Researcher: The target is a thioesterase domain-containing protein from Micromonosporaceae.

Target sequence: MTPRAGELLEISRTASVQFVRPIMFRVIRTLDWTTYDGWAWLEGYELDAAGDAIARRTVFVQPAGLRRLSPTSPPAHQRTRRRTGTA

Starting minibinder sequence: SKTQKKTMKQLIKLAKVLGDKKDVKMIKRVEKSEGMTFKYKVENAIYILYAPHPGTEVGDSLNELINSVIEGKSDKVILKSVKKIVKYFKKQQ

The two are predicted to dock like this:
């Protein structure tokens, strides 16, 4: 249910009304911020059609409304997550 | 921008007027975030306020504000809209 680091998502109005046009989103992490039940904070990259990062964003969404586009778990590289800088 | 910072303060004020302690905490966290431009801080704060209120008078008031953001209205228009919403709900206390 909770998106994992490295996962590719489509975020649309079903996850939040702000996404009139769906965006493609590469997950960096979920944040442990206070939230409402059924809502989550995602940090990640908004991507363009070519898959290039347009923006690093933190978004407030309903995970139940997300469309997952990379269902297989990334291999062990996901376990070496380190914050080496912020935009 | 100065206008976006003022809008954040008004959104925190709105959360206090509505009496939602969780919204105040969440919006202040967003305001303090280093990884977010003020444009996104304002947008996220609006959506935090909206989340518990769809289909209510509060939600209806925020829908107009949300539409203004989506339509790309100026920062000044958005600030004025938030101030009107704050005034409206303050009178209901």
């Amino acid at each position: 249910m909770t998106p994992r680091a490295g996962e590719l998502l489509e975020i649309s109005r079903t996850a939040s009304v702000q996404f009139v046009r769906p965006i493609m989103f590469r997950v960096i992490r979920t944040l442990d911020w206070t939230t409402y039940d059924g809502w989550a904070w995602l940090e990640g990259y908004e991507l363009d059609a070519a898959g290039d990062a347009i923006a690093r964003r933190t978004v407030f969404v309903q995970p139940a409304g997300l469309r997952r586009l990379s269902p297989t778990s990334p291999p062990a590289h996901q376990r070496t997550r380190r914050r080496t800088g912020t935009a | 921008s100065k206008t976006q910072k003022k809008t954040m303060k008004q959104l925190i004020k709105l959360a206090k007027v509505l009496g939602d302690k969780k919204d105040v905490k969440m919006i202040k966290r967003v305001e303090k975030s280093e990884g977010m431009t003020f444009k996104y801080k304002v947008e996220n704060a609006i959506y935090i306020l909206y989340a518990p209120h769809p289909g209510t008078e509060v939600g209806d008031s925020l829908n107009e504000l949300i539409n203004s953001v989506i339509e790309g209205k100026s920062d000044k228009v958005i600030l004025k809209s938030v101030k009107k919403i704050v005034k409206y709900f303050k009178k209901q206390q």

Modeller: All the structures and binding effects here are predicted by computation, and none is measured.

Researcher: What does I48H, in the binder's third helix, do?

Modeller: It ranks far higher than the start and becomes the best design so far. Isoleucine rests against target W41 and F60. Histidine keeps those aromatic neighbours, reaches target Y36 and hydrogen-bonds to target T35, so a polar ring plausibly suits this spot. Nearby, binder M26 trades target T35 and F60 for W33, and binder K22 loses its bond to the T35 backbone.

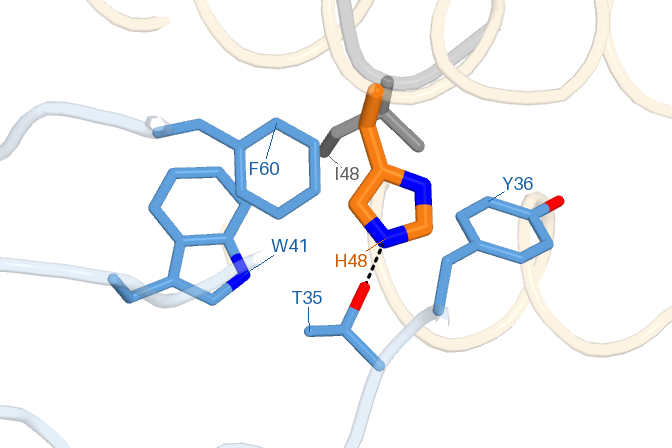
I48H beside target T35, Y36, W41 and F60, with the old side chain gray, the new one orange and target residues blue. Each close-up shows one of several predicted models, with close polar atoms joined by dashes; the discussion ignores those that don't recur across predictions.

Researcher: Building on that, how do K22E, R29L, H48S and N63V fare together?

Modeller: They rank far worse, so none is kept. The mutant cannot be placed reliably on the target. Serine is probably too small to fill histidine's space among target Y36, W41 and F60, but the binder side chains at 22 and 29, which met target Y36 and W33, change too, so the blame cannot be assigned.

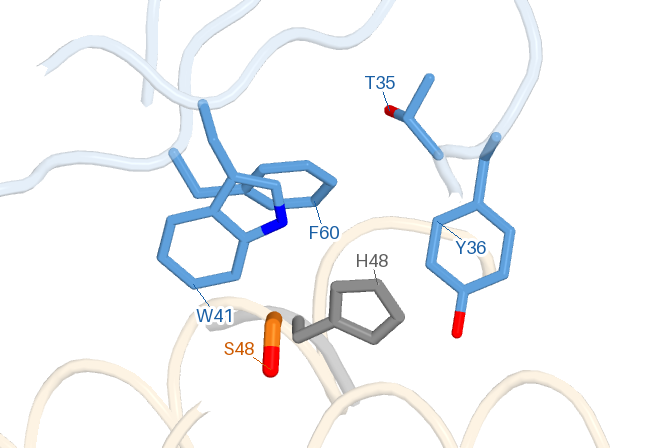
H48S with target T35, Y36, W41 and F60.

Researcher: And N63L alone, in the fourth helix?

Modeller: The calculation favors it, and it joins H48 in the best design so far. Both asparagine and leucine only graze target V17, so the contacts do not explain the gain. Leucine's greater tendency to form a helix may contribute.

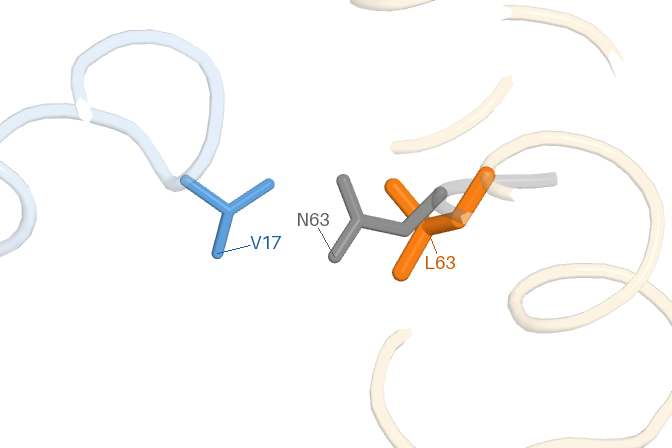
N63L near target V17.

Researcher: What about combining D20F, M26F, S33L and H48F?

Modeller: That mutant ranks much lower and is dropped. Binder F48 retains the aromatic neighbours but cannot make histidine's hydrogen bond to target T35, and F20 gives up aspartate's bond to target Y36. Binder F26 leaves target W41 for T34 and T35, while L33 reaches target T58. The added hydrophobic bulk may not repay the lost polar contacts, though no change is isolated.

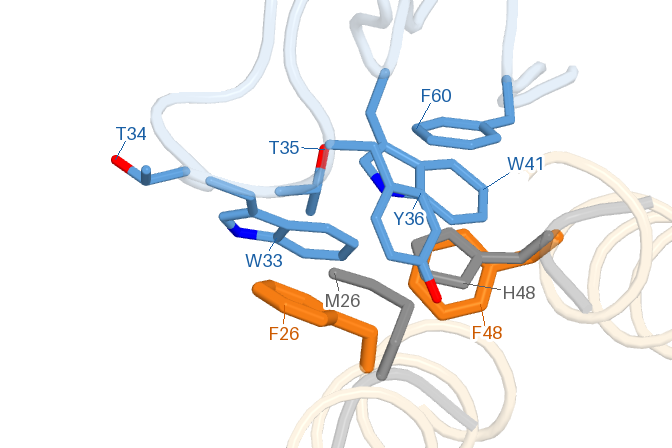
H48F and M26F among target W33, T34, T35, Y36, W41 and F60.

Researcher: How does D23L, in the second helix, come out?

Modeller: It is expected to hurt badly, so D23 stays. The aspartate lies against target Y36 and hydrogen-bonds to it. A leucine side chain cannot form that bond, which may matter, but the mutant's position is too uncertain to describe new contacts.

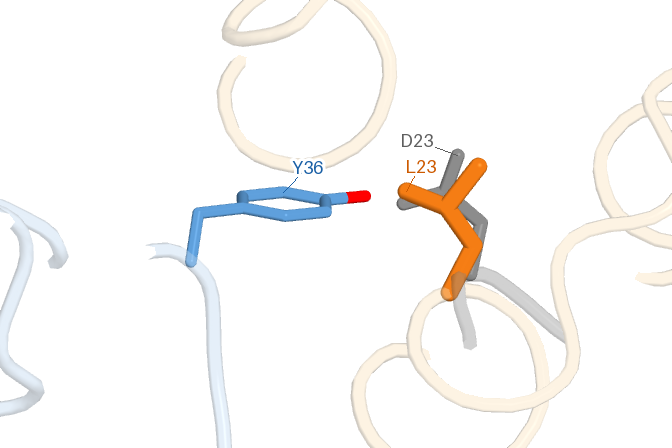
D23L next to target Y36.

Researcher: What happens with L63V?

Modeller: It ranks far below the best design so far, which keeps leucine. Either side chain just brushes target V17, leaving no explanation in the contacts. Valine branches close to the backbone and suits helices less well, so the cause may lie within the binder.

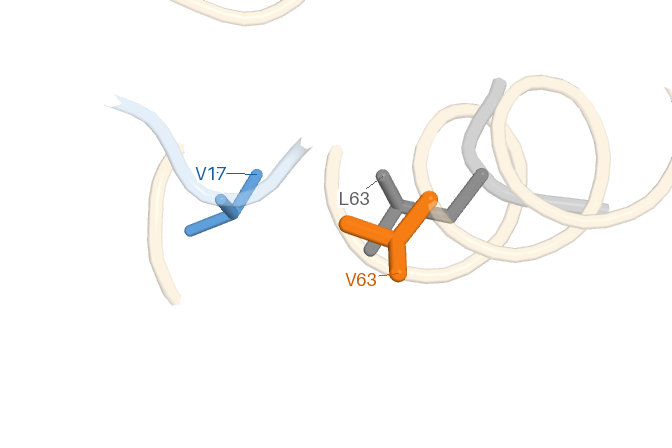
L63V near target V17.

Researcher: Back at position 23, what about D23W?

Modeller: The calculation strongly disfavors it. Tryptophan still touches and hydrogen-bonds to target Y36 and also reaches T35, while binder M36 loses target W33. Keeping a bond to Y36 is evidently not enough. Taken with leucine, this suggests that position 23 tolerates large hydrophobic groups poorly.

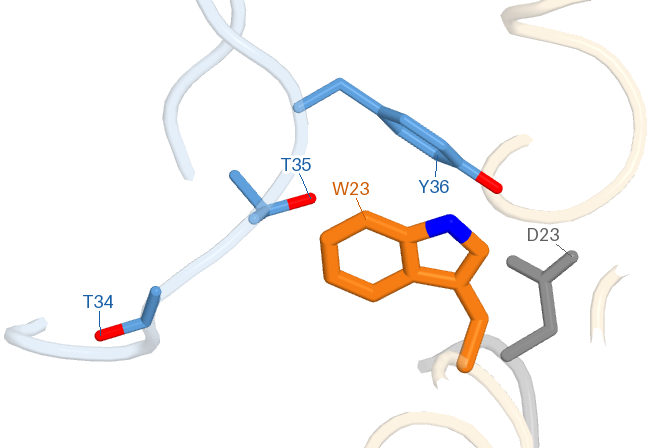
D23W with target T34, T35 and Y36.

Researcher: What does E43F do in the third helix?

Modeller: This mutant ranks much worse, and E43 is retained. Glutamate hydrogen-bonds to target Q18, whereas phenylalanine has no polar group to offer that amide. Losing this pairing is a reasonable explanation, although no dependable arrangement of the complex emerges to confirm it.

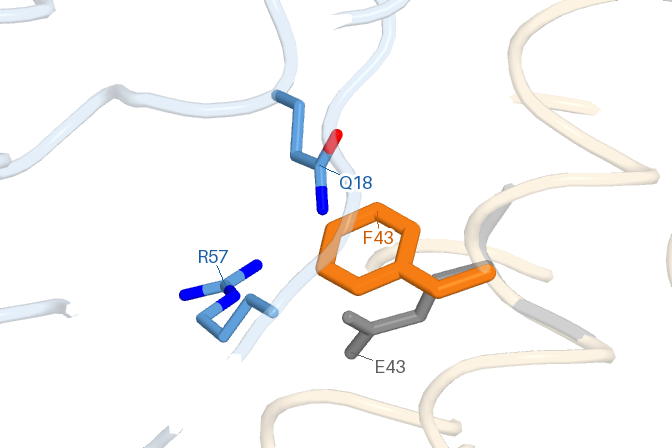
E43F laid onto the earlier design's pose, with target Q18 and R57.

Researcher: And R29F, in the second helix?

Modeller: It ranks far lower and is set aside. Phenylalanine lies against target W33, as arginine does, but the surroundings change. Binder V30 switches from target W41 to W33, binder M36 loses W33, and binder K22 gains target T35. Pairing the aromatic rings may come at the expense of neighbouring packing.

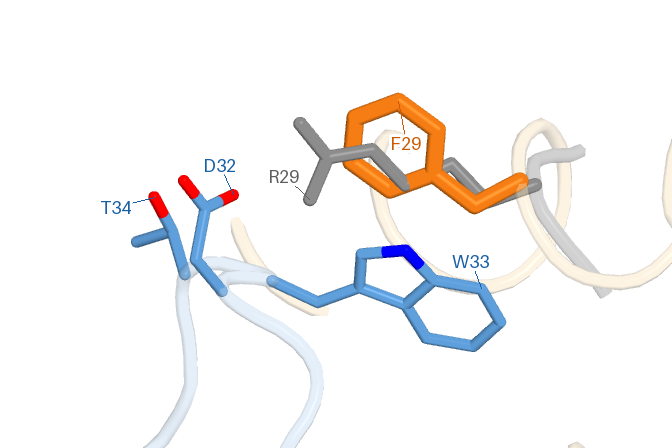
R29F beside target D32, W33 and T34.

Researcher: How about D20S, Y40D, N44T and A51K together?

Modeller: They are heavily disfavored, and the prediction settles on no trustworthy complex. In the best design so far, binder A51 nestles among target Y36, W39 and F60, where a long, charged lysine would probably fit poorly. The other changes put at risk D20's bond to target Y36, Y40's contact with target R57 and N44's bond to the target T58 backbone. Any could contribute.

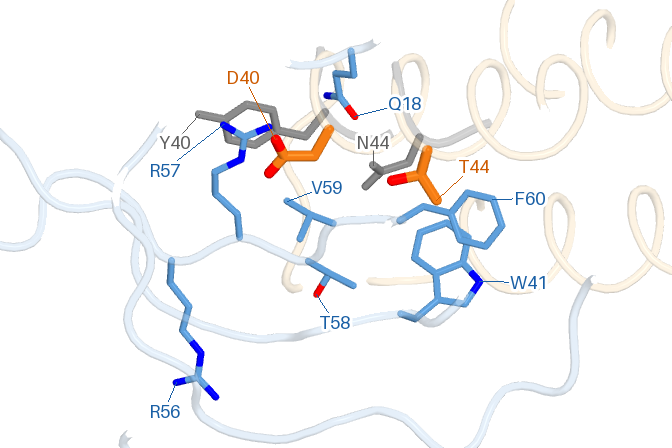
N44T and Y40D laid onto the earlier design's pose, with target Q18, W41 and R56 through F60.

Researcher: What of Y40E, N44M, Y47H and L63F?

Modeller: That combination ranks far worse and is not kept. Its placement is unreliable, so only the old contacts offer clues. Methionine cannot reproduce binder N44's hydrogen bond to the target backbone, and the binder tyrosines that meet target R57, V17 and Q18 are replaced. Their effects cannot be separated from that of L63F.

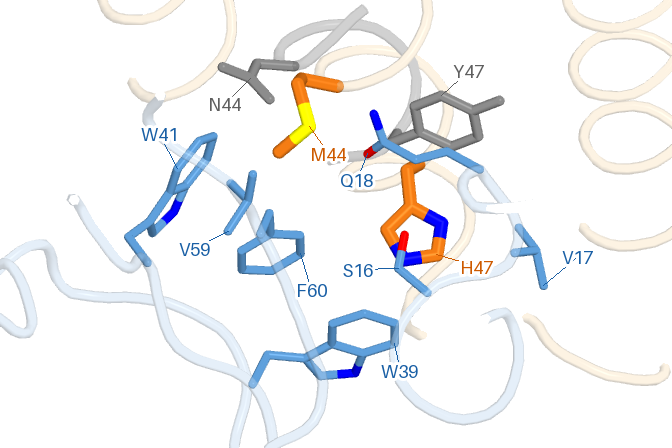
N44M and Y47H with target S16, V17, Q18, W39, W41, V59 and F60.

Researcher: What does the calculation make of R29G?

Modeller: It strongly disfavors the change. Glycine has no side chain to take over arginine's contact with target W33. Binder M26 and M36 also lose W33, and binder V30 loses target W41. Glycine may loosen the second helix, which would account for losses across this patch.

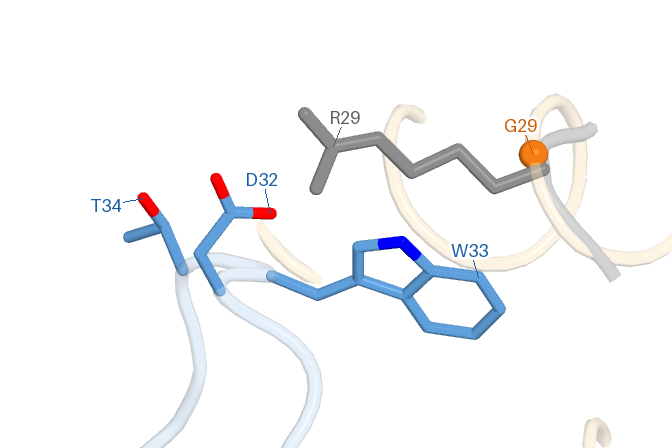
R29G beside target D32, W33 and T34.

Researcher: And R29I?

Modeller: Isoleucine ranks much lower too, so arginine remains. Contact with target W33 survives, but the binder shifts on the target and its M36 separates from W33. As with phenylalanine, simply putting a hydrophobic group against that tryptophan seems insufficient.

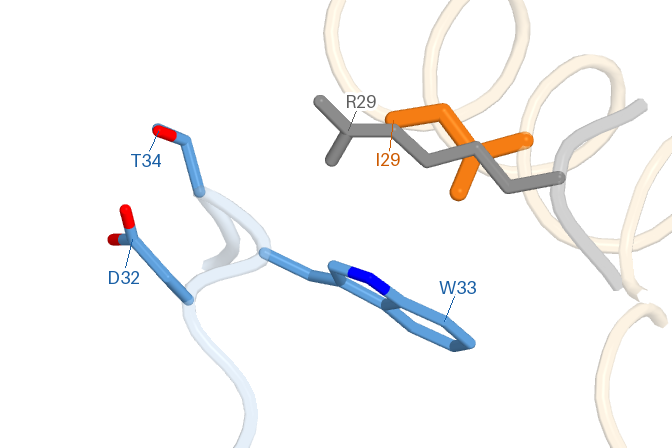
R29I beside target D32, W33 and T34.

Researcher: How does the mutant with V30A, N44Q, H48V and K76E compare?

Modeller: It ranks far worse and is discarded. Binder V48 keeps target W41 and F60 but lacks histidine's contacts with T35 and Y36, and binder D20 also lets go of Y36. Binder Q44 bonds to target Q18 and the F60 backbone in place of the T58 backbone. Binder A30 still meets target W41, and position 76 makes no lasting contact either way. A looser hold on the target's T35 and Y36 loop is one possible cause.

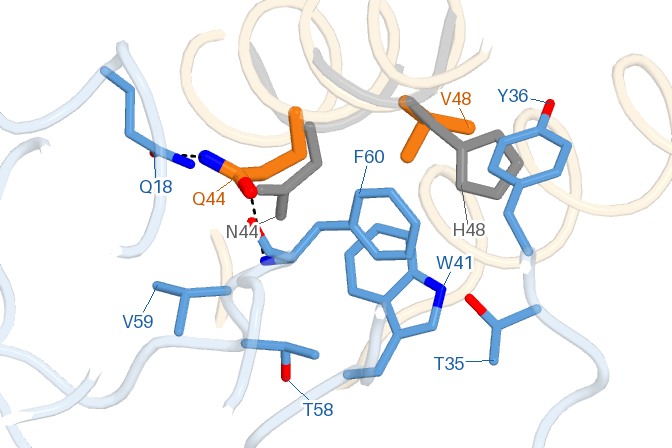
N44Q and H48V with target Q18, T35, Y36, W41, T58, V59 and F60.

Researcher: What about Y50W, in the third helix?

Modeller: It is expected to hurt considerably, so tyrosine stays. Tryptophan preserves the contact with target V17 and adds target W39. Those contacts do not explain the drop, but they show that touching more of the target need not improve a design.

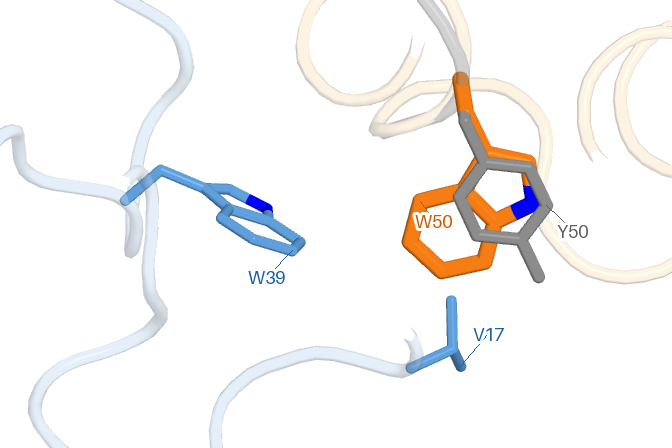
Y50W with target V17 and W39.

Researcher: And Y47S, a turn earlier in that helix?

Modeller: It ranks higher, and the best design so far now carries S47, H48 and L63. Tyrosine leans on target V17 and Q18, whereas serine hydrogen-bonds to Q18. In the binder's fourth helix, L63 now settles against target V17, and I66 and I70 against Q18. Removing the large ring may let that helix approach the target loop.

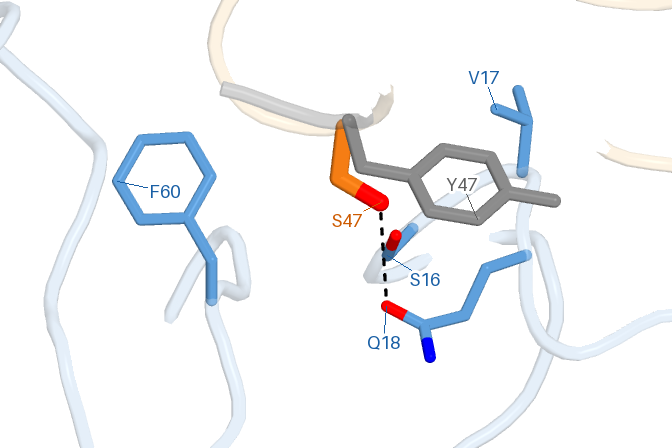
Y47S with target S16, V17, Q18 and F60.

Researcher: From there, what do D23G, Y40H, H48I and I70A do?

Modeller: Together they rank better, and all are carried forward. Binder G23 gives up the hydrogen bond to target Y36 and scarcely reaches it. Binder I48 loses the bond to target T35 but sits against Y36, W41 and F60, bonding to Y36 through its own backbone. Binder H40 keeps target R57, and A70 meets target V20 instead of Q18.

Elsewhere, binder K22 regains its bond to the target T35 backbone, M26 trades target W33 and W41 for T34, and E43 loses its bond to target Q18. No single change can take the credit. Since isoleucine is the starting residue at 48, the preference there may depend on its surroundings.

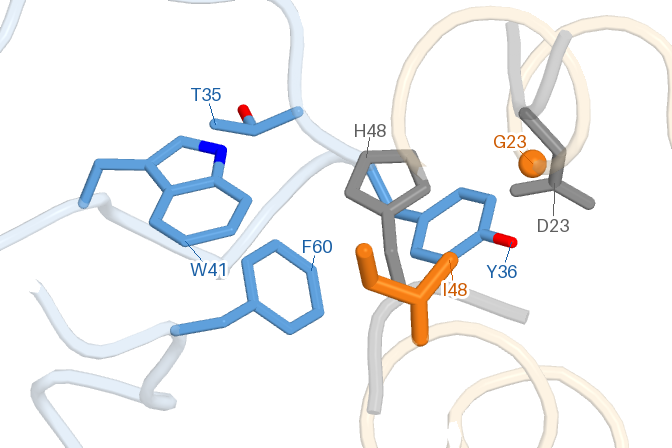
H48I and D23G with target T35, Y36, W41 and F60.

Researcher: How does R29N fare in that design?

Modeller: It ranks about the same, and arginine is kept. Asparagine only skims target W33, where arginine makes fuller contact, so close packing there seems dispensable in this design. Polarity may be what sets both apart from phenylalanine, isoleucine and glycine, though those mutants come from an earlier design.

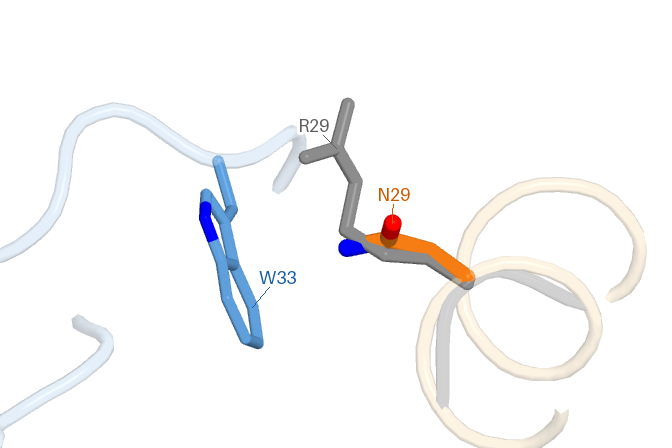
R29N near target W33.

Researcher: Which design is best overall?

Modeller: The one with D23G, Y40H, Y47S, N63L and I70A, and with isoleucine back at 48. It ranks far above the start, and its interface is predicted with confidence.

Final sequence: SKTQKKTMKQLIKLAKVLGDKKGVKMIKRVEKSEGMTFKHKVENAISILYAPHPGTEVGDSLLELINSVAEGKSDKVILKSVKKIVKYFKKQQ

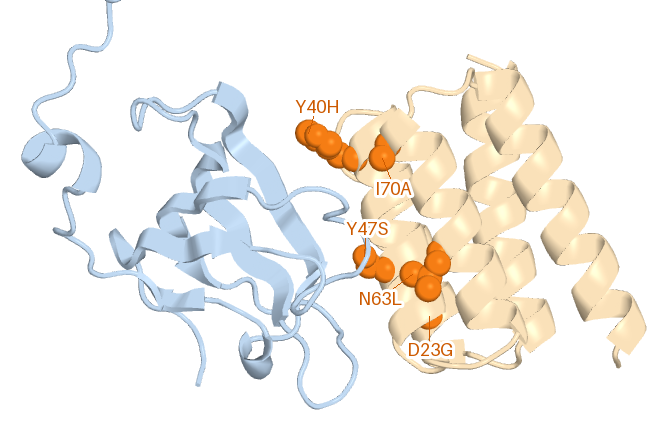
The whole final complex, with the target pale blue, the binder pale orange and side chains that differ from the start as orange spheres.

Researcher: So what does this target want from a binder?

Modeller: The predictions favor a helix laid across the target's aromatic Y36, W39, W41 and F60, with isoleucine or histidine at binder position 48 and a small alanine at 51. Polar side chains line the same helix. In the final design, binder N44 bonds to target Q18 and the backbone of T58 and F60, S47 bonds to target S16 and Q18, and E43 forms a salt bridge with target R57.

On one flank, the binder's charged D20 and K22 hydrogen-bond to the target loop containing T35 and Y36, while its hydrophobic M26 and V30 cover that loop and target W41. Binder position 29 appears to prefer a polar side chain. On the other flank, a small residue at 47 seems to let the binder's fourth helix meet target V17, Q18 and V20, with leucine favored at 63.

The calculation disfavors large hydrophobic groups at binder position 23, hydrophobic residues or glycine at 29, phenylalanine at 43, tryptophan at 50 and valine at 63. Preferences at 20, 22, 26, 30, 44 and 51 are less certain, because they rest only on modelled contacts and combined changes.